# Questions Put to a Nanobody on a Cupin Surface

Start with an aspartate. It sits in a loop of the target, followed at once by a proline, a leucine and a second proline: a negative charge beside a small greasy ridge. What should a binder place against such a neighbourhood, and what should it put on the strands nearby?

The target is a cupin domain-containing protein from Halobacteria; cupins are named for their barrel of β-strands. The binder is a nanobody, a single antibody domain, and its residues are simply counted along the chain. No experiment stands behind what follows: the structures and the gains or losses in binding are all computed, and whether any of these designs really binds is unknown.

Target sequence: MSDEPNEAREPRESHTSRIVRPADDWTGESDDGSRWKRLAQLAGGDRLGCTLEELLPGHDPLPYHYHTANEEAMYVLDGRGTLRTPAGEAEVRAGDYVSFPVGEDGAHTVENASQTPLRYLAVSTMIEPDVVVYPDEETLCVNVGAAPGRPRGEFTLRKSFSMRDGSDV

Starting binder sequence: EVQLVESGGGVVQPGGSLRLSCAASGSSGVVSIMAWYRQAPGKQRELVALIKSGGTTTSADSVKGRFTISRVNAKDTVYLQMNSLRPEDTALYYCYMKFVYDHESDDYWGQGTLVTVSS

Predicted structure:
């Protein structure tokens, strides 16, 4: 009996560990030095997103948004942030947990208006397809083949639409 | 591929007004920042005015009170209303937009529209 060609039975030198350690490289860095480490992706997770975010003071925040299929949350590890939600603005600090449910009630953006780094875990489901809605920009963005915590790949479909174009009949 | 299309440049006398506009086509993601930059002959490109998606603006000191930036988010369009124009405002004016998605960002520049302020 010949064995089928399957590499899953052999150990690989670069096999992904299920443990991501503080000394492991950051996934990326912005021009202002803010950084992120995609913990779930590095550890082989495929349903729970988790990204360590480090926002330096004055970092341009992600636009105010919500998801139609994915729940998100944040847990603050260090520093202070200014959080905008439908309920208004609030400060978040180390030890705070914030839930961002599916839909308009989960709309949010976080910025670091303080003078020290803000570090938090960004947690999510990884459901696709998903639509991200940006109320301030009156834009929605359809995503297939990507999800919060899982970056796009070669076959990702991503398209943005004006919300006003969908207002007819 | 995103393309930025500028319009509204021209020749005006000192004290006159112009309105620049710039619209994006082919978008993927969302525009977090829209801005106008300018470059006079022999000088470095400088920021004129910037507007974030939430409406916060920043302007160069040399144009405060005279120039107003605004945006129409649903059309990915930015405007620069230029009042009380001076000869030193003569420059090639560039539209800039920063598109974002997650940790990805892409910067786009227009080809520039010439503003000439002369007697």

The aspartate is Asp60, and the ridge is Pro61, Leu62 and Pro63. In the starting design, the first parent, the binder's Lys52 forms a salt bridge with Asp60, while its third loop (CDR3) reaches toward the target's Arg38, Arg152 and Arg158.

## Ser27→Gly with Asp102→Gly

Explain what Ser27→Gly and Asp102→Gly, made together, do to the binding of the binder. Ser27, in CDR1, only grazes the target's Ser160. Asp102, in CDR3, forms a salt bridge with the target's Arg38.

Prediction: they leave binding about unchanged, and the parent stays. Gly27 still grazes Ser160, and Gly102 has just a light touch on Leu62. The salt bridge is gone at little predicted cost, perhaps because it contributed little here.

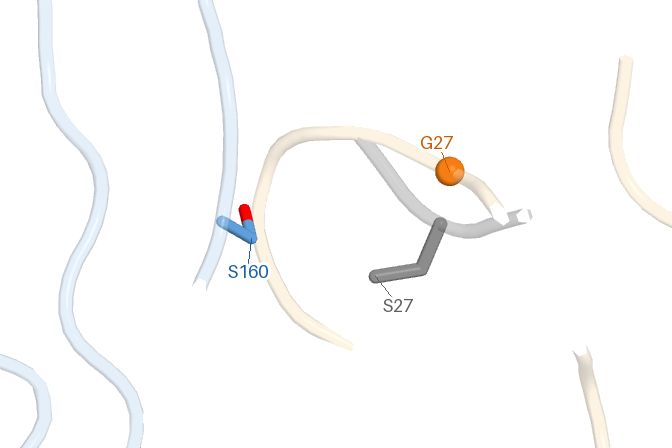
Ser27→Gly beside the target's Ser160, with the old side chain in gray, the new one in orange and the target's residues in blue. These views use one predicted model apiece and draw its polar contacts as dashes; only those that persist from model to model count as bonds in the text.

## Ser28→His with Tyr101→Arg

Is the mutant with Ser28→His and Tyr101→Arg predicted to be the better binder? The parent's Ser28 (CDR1) lightly meets the target's Arg158 and Ser160. Its Tyr101 (CDR3) lies against Cys141, Asn143 and Arg158, and hydrogen-bonds to Asn143.

Prediction: no, it is worse, and the parent is kept. His28 adds only a light touch on Val169. Arg101 now rests against Arg158, and two positive charges side by side probably repel. The binder's Lys52 also loses its salt bridge with Asp60, though Ser32 and Ile33 gain contacts with Pro63 and Asp60.

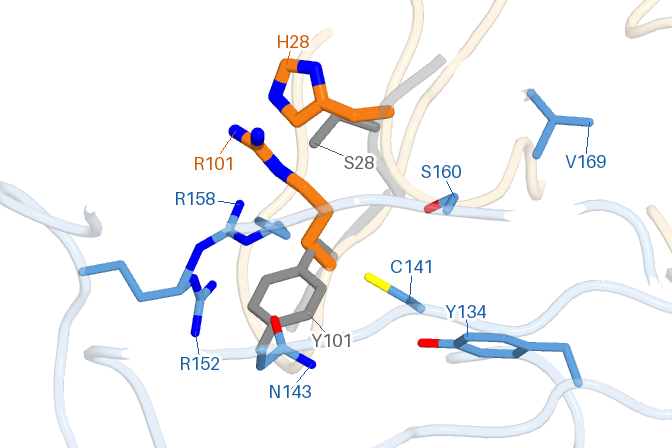
Tyr101→Arg and Ser28→His, with target residues including Asn143, Arg158 and Ser160.

## Val100→Tyr with Glu104→Tyr

If you can, please tell me: with Val100→Tyr and Glu104→Tyr, does the binder become less sticky toward the target? Both positions are in CDR3. Val100 sits against the target's Pro63; Glu104 forms salt bridges with Arg152 and Arg158.

Prediction: yes, less sticky, so the parent remains. Tyr100 covers both Leu62 and Pro63, but Tyr104 merely skims Arg38. A likely reason is that tyrosine has no negative charge to offer the two arginines, though the pair cannot say which swap matters more.

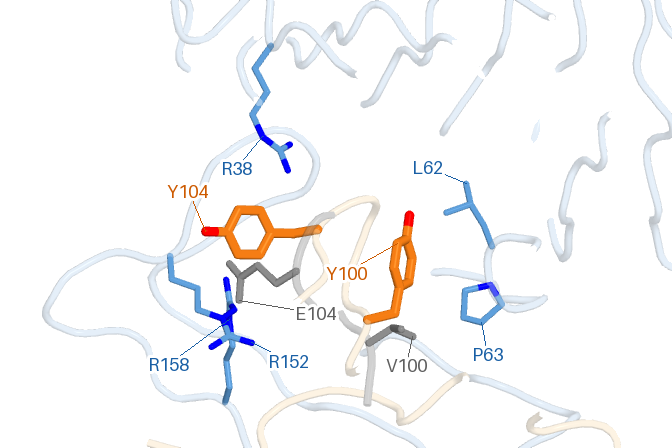
Glu104→Tyr and Val100→Tyr, with the target's Leu62, Pro63, Arg152 and Arg158 among the residues drawn.

## Ser27→Thr with Asp102→Leu

Explain what Ser27→Thr and Asp102→Leu together do to binding. As before, the parent's Ser27 grazes the target's Ser160, and its Asp102 pairs with Arg38.

Prediction: they impair it, and the parent does not change. Thr27 touches Ser160 no more firmly than serine did. Leu102 gives up the salt bridge and settles against His67 and Pro148. Perhaps a greasy side chain suits this spot poorly, but two swaps made together leave the blame unassigned.

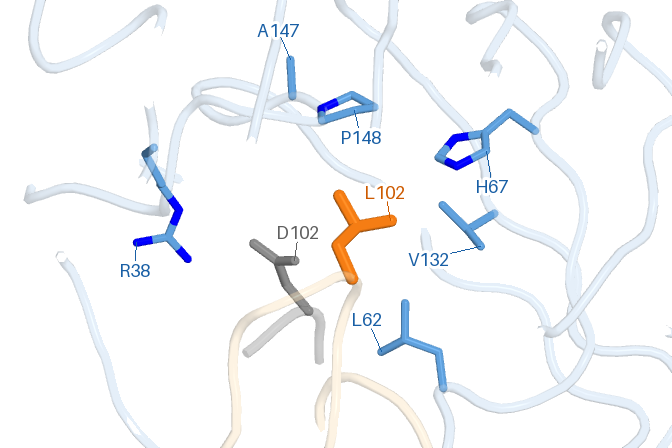
Asp102→Leu, with the target's Arg38, His67 and Pro148 among the residues drawn.

## Val30→Asn with Glu104→Gln

Is the mutant carrying Val30→Asn and Glu104→Gln predicted to be the better binder? Val30, in CDR1, nestles against the target's Pro63, Tyr134 and Glu137. Glu104 makes the salt bridges with Arg152 and Arg158.

Prediction: no, it is far worse, and the parent holds its place. The modelling does not settle on a trustworthy arrangement, so there are no new contacts to discuss. One swap puts a polar group where a greasy one sat, and the other removes a charge that faced two arginines; either could plausibly hurt.

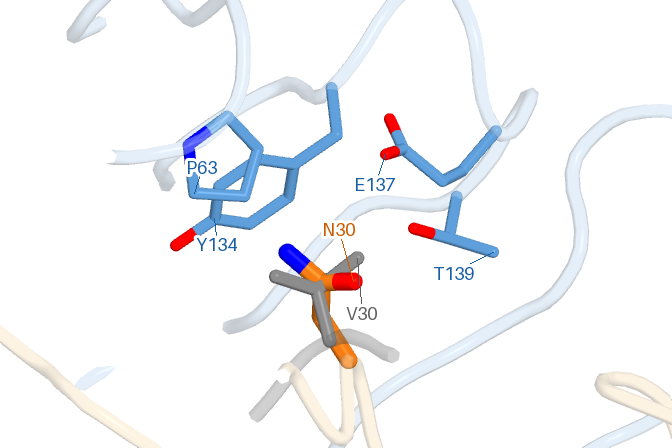
Val30→Asn, with the target's Pro63, Tyr134, Glu137 and Thr139.

## Val100→Lys with Tyr101→Phe

If you can, please tell me: with Val100→Lys and Tyr101→Phe, does the binder become less sticky? Val100 sits against the target's Pro63. Tyr101 lies on Cys141, Asn143 and Arg158, with a hydrogen bond to Asn143.

Prediction: no, it becomes stickier, and this mutant is the new parent. Lys100 forms a salt bridge with Asp60, hydrogen-bonds to that residue's backbone and leans on Leu62. Phe101 rests against Arg152 and Arg158. The binder's Ser32 gains a hydrogen bond to Asp60, while Lys52 loses its salt bridge there. A positive charge beside Asp60 is a sensible partial explanation, but the swaps are not separated.

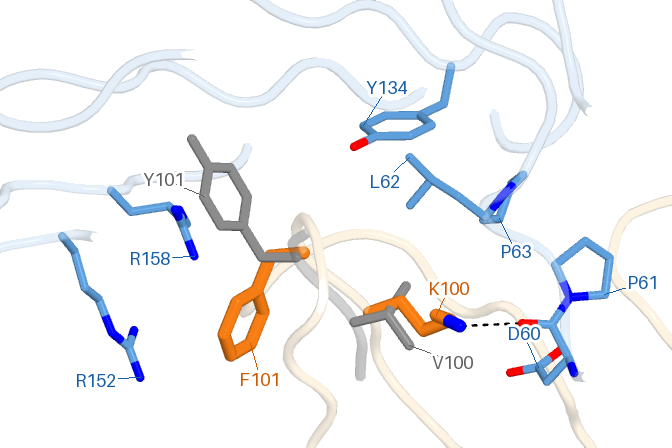
Tyr101→Phe and Val100→Lys, with the target's Asp60, Leu62, Arg152 and Arg158 among the residues drawn.

## Lys52→Arg

Explain what Lys52→Arg does to the binding of the binder. In the new parent this CDR2 lysine has only a faint contact with the target's His59.

Prediction: it enhances binding, and the mutant becomes the parent. Arg52 forms a salt bridge with Asp60. Both side chains are positive, so charge alone is not the difference; arginine's longer reach may be.

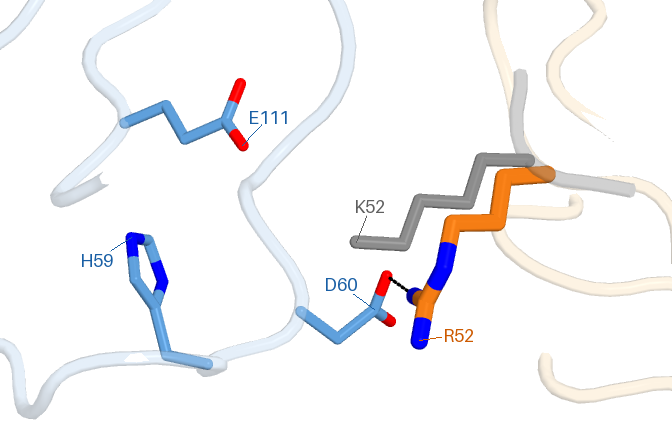
Lys52→Arg, with the target's His59, Asp60 and Glu111.

## Asp102→Leu

Is the Asp102→Leu mutant, now with no companion swap, predicted to be the better binder? The parent's Asp102 still holds its salt bridge with the target's Arg38.

Prediction: no, it is worse, and the parent stands. Leu102 lies against Ala147, and the binder's framework residue Ala74 loses its contact with Glu138. Losing the salt bridge may not be the whole story, since glycine lost it too at little cost; leucine's greasy bulk is a likelier suspect.

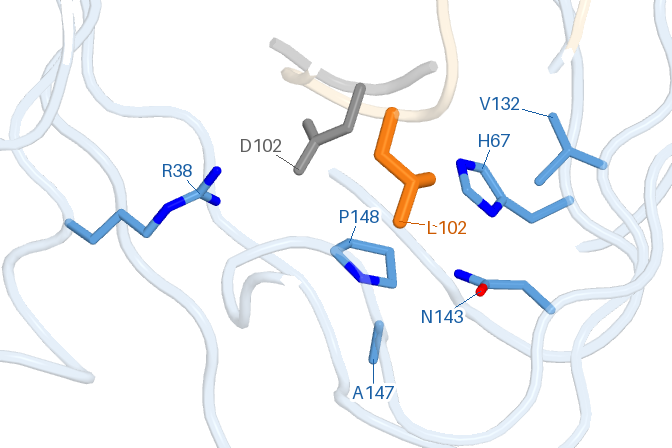
Asp102→Leu, with the target's Arg38, Ala147 and Pro148 among the residues drawn.

## Lys98→His

If you can, please tell me: with Lys98→His, does the binder become less sticky? Lys98, at the start of CDR3, lightly touches two acidic target residues, Asp31 and Asp60.

Prediction: yes, far less sticky, and the parent is unchanged. His98 does hydrogen-bond to Asp60, yet the binder's Ser32 loses its contacts with Asp60 and Pro63, and Ile33 leaves Asp60. Histidine is usually mostly uncharged at neutral pH, so it probably answers two aspartates less well than lysine.

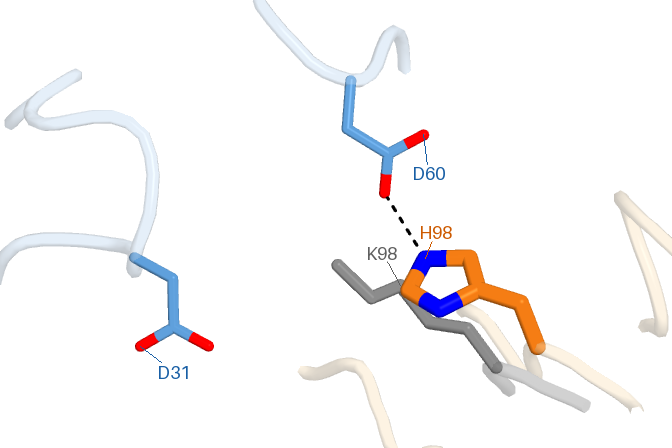
Lys98→His, with the target's Asp31 and Asp60.

## Phe101→Asp with His103→Glu

Explain what Phe101→Asp and His103→Glu together do to binding. The parent's Phe101 lies against the target's Asn143 and Arg158. His103 rests on Trp36 and Glu53 and hydrogen-bonds to Arg38 and Glu53.

Prediction: they impair it, and the parent stays. The binder takes up a different position. Asp101 gains salt bridges with Arg152 and Arg158, and Glu103 gains one with Arg38, so the count of charge pairs does not explain the loss. One possibility is that glutamate, being negative, is a poor replacement beside Glu53.

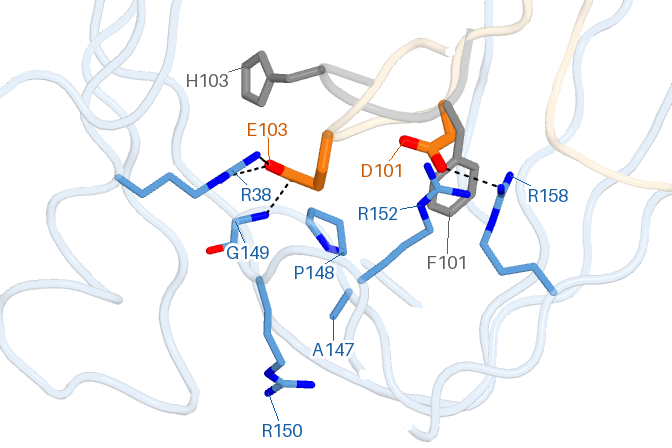
His103→Glu and Phe101→Asp, with the target's Arg38, Gly149, Arg152 and Arg158 among the residues drawn.

## Lys100→Gln

Is the Lys100→Gln mutant predicted to be the better binder? The parent's Lys100 has both a salt bridge with the target's Asp60 and a hydrogen bond to its backbone.

Prediction: no, it is far worse, and the parent remains. Gln100 only glances off Leu62 and Tyr134, and the binder's Ser32 and Ile33 lose their contacts with Asp60. Glutamine is polar but uncharged, which suggests that the positive charge matters here.

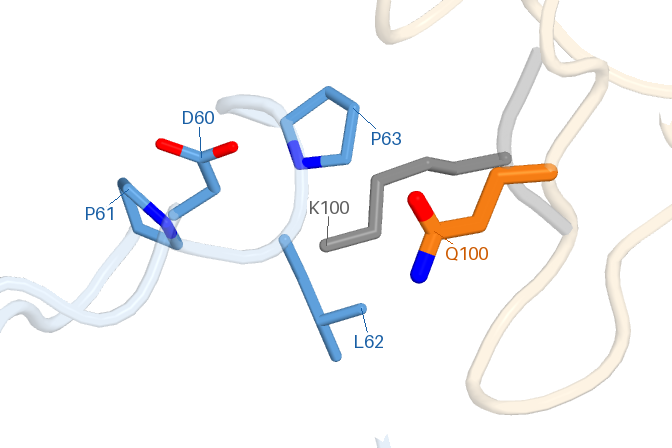
Lys100→Gln, with the target's Asp60, Pro61, Leu62 and Pro63.

## Ser32→Tyr

If you can, please tell me: with Ser32→Tyr, does the binder become less sticky? This CDR1 serine hydrogen-bonds to the target's Asp60 and sits against Pro63.

Prediction: yes, far less sticky, and the parent is retained. Yet Tyr32 touches more: it lies along Asp60, Pro61, Leu62 and Pro63, with hydrogen bonds to the backbone of Asp60 and Pro61. The whole binder moves, however, and Lys100 loses its hydrogen bond to Asp60's backbone. The larger ring probably crowds its neighbours.

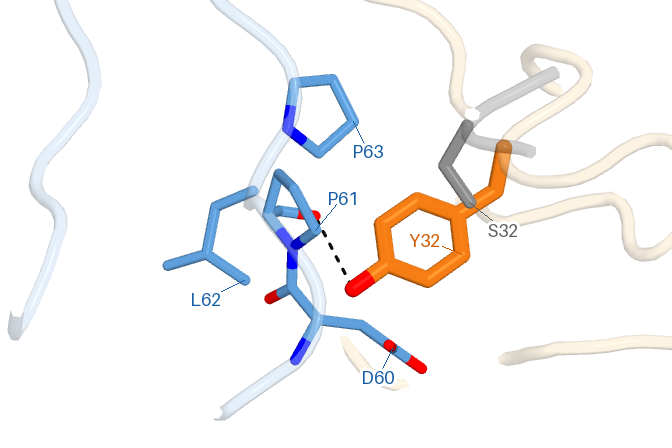
Ser32→Tyr, with the target's Asp60, Pro61, Leu62 and Pro63.

## Gly54→Leu

Explain what Gly54→Leu does to binding. Gly54, in CDR2, just meets the target's Asp136 and Glu137.

Prediction: it impairs binding severely, so the parent is kept. Leu54 has only a slight contact with Asp136, the binder sits differently, and Ser53 loses its hydrogen bond to Glu137. Leucine is bulky and greasy, a doubtful match for two acidic residues.

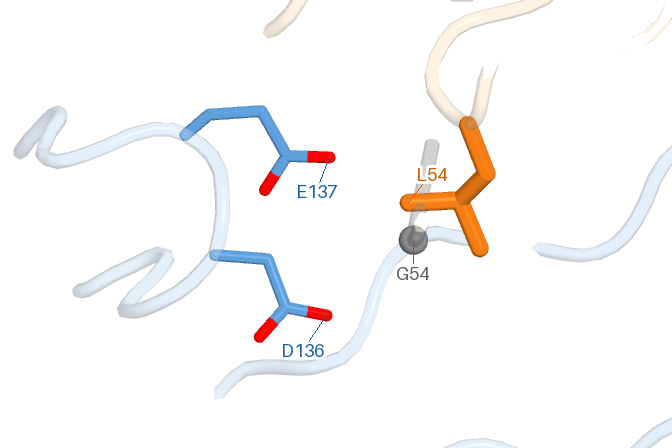
Gly54→Leu, with the target's Asp136 and Glu137.

## Lys98→Ser with Asp102→Gly

Is the mutant with Lys98→Ser and Asp102→Gly predicted to be the better binder? The parent's Lys98 lightly touches the target's Asp31 and Asp60; Asp102 pairs with Arg38.

Prediction: no, it is far worse, and the parent stands. Ser98 finds no lasting partner on the target, and Gly102 only skims Leu62. Losing lysine's positive charge near two aspartates is the likelier cause, given how mildly glycine fared at 102 before, but this pair does not prove it.

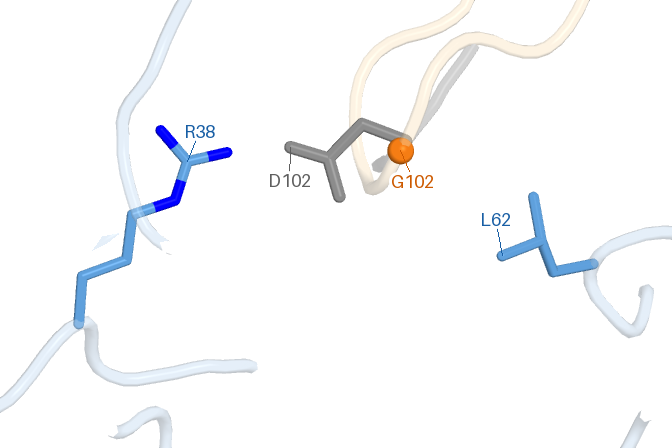
Asp102→Gly, with the target's Arg38 and Leu62.

## Ser27→Met with Asp102→Gly

If you can, please tell me: with Ser27→Met and Asp102→Gly, does the binder become less sticky? Ser27 still only grazes the target's Ser160, and Asp102 still pairs with Arg38.

Prediction: no, it becomes stickier, and this mutant is the parent from here. Met27 lies against Thr139, Ser160 and Phe161, while Gly102 lightly meets Leu62 and Arg158. The binder's Val30 also reaches Thr139. Methionine's larger, greasy side chain plausibly helps, though it was not tested alone.

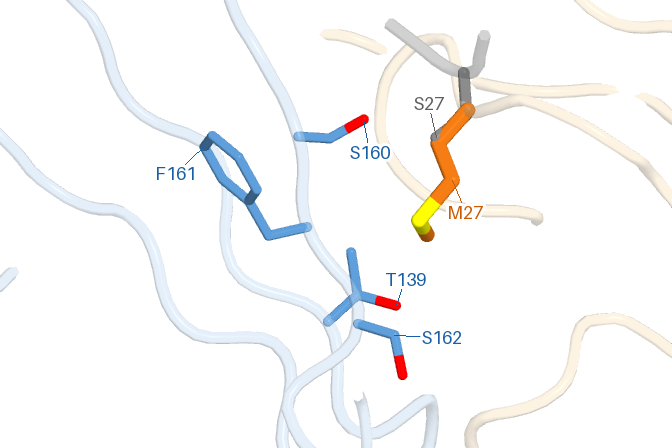
Ser27→Met, with the target's Thr139, Ser160, Phe161 and Ser162.

## Ser53→Tyr with Ser105→Val

Explain what Ser53→Tyr and Ser105→Val together do to binding. Ser53, in CDR2, sits against the target's Pro63 and hydrogen-bonds to Glu137. Ser105, in CDR3, has no lasting contact with the target.

Prediction: they impair it severely, and the parent is unchanged. Tyr53 keeps the hydrogen bond and touches both Pro63 and Glu137, while Val105 still meets nothing lasting. But the binder shifts, and Met27, Val30 and Ser32 each lose a contact. Tyrosine's bulk may force the move, though the pair leaves that open.

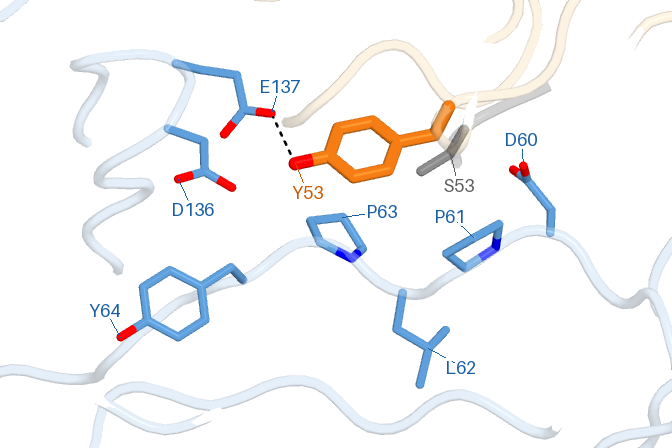
Ser53→Tyr, with the old binder laid onto the new pose and the target's Pro63, Asp136 and Glu137 among the residues drawn.

## The design that stands

The overall best is the mutant with Met27 and Gly102, which also carries Arg52, Lys100 and Phe101. It is predicted to bind far better than the starting design, and its modelled interface is a confident one.

Final binder sequence: EVQLVESGGGVVQPGGSLRLSCAASGMSGVVSIMAWYRQAPGKQRELVALIRSGGTTTSADSVKGRFTISRVNAKDTVYLQMNSLRPEDTALYYCYMKFKFGHESDDYWGQGTLVTVSS

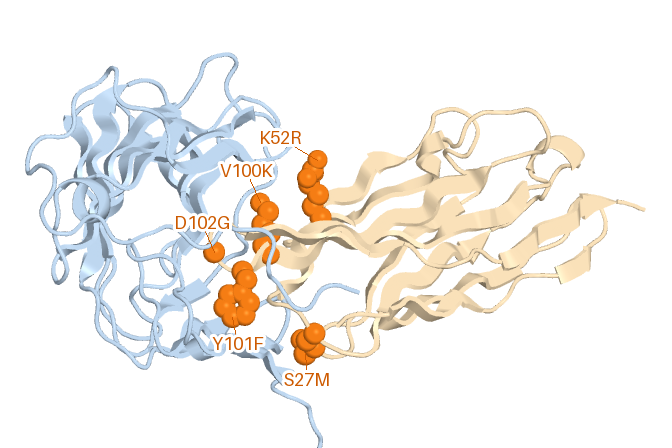
The whole final complex, target in pale blue and binder in pale orange, with the side chains that differ from the start as orange spheres.

## What this target wants from a binder

The predictions favor positive charge around the target's Asp60 and Asp31. At binder position 100, lysine beats glutamine in a clean comparison; at 52, arginine beats lysine; at 98, lysine beats histidine, and serine also fails, though in a pair.

Beside these charges, they favor small residues. Ser32 and Gly54 each lose badly to a bulky replacement. Ser53 seems similar, but its tyrosine came with a second swap. More contact is no guarantee of better predicted binding if the binder has to move.

Toward the target's Arg152 and Arg158, an aromatic residue at 101 and glutamate at 104 look worth keeping. His103, which meets Trp36, Arg38 and Glu53, does too. The evidence at all three comes only from paired swaps, as it does for greasy Val30 near Pro63 and Tyr134. Position 27 appears to welcome methionine against Thr139 and Phe161, with the same caution. At 102, avoid leucine; glycine is tolerated, even though it gives up a salt bridge.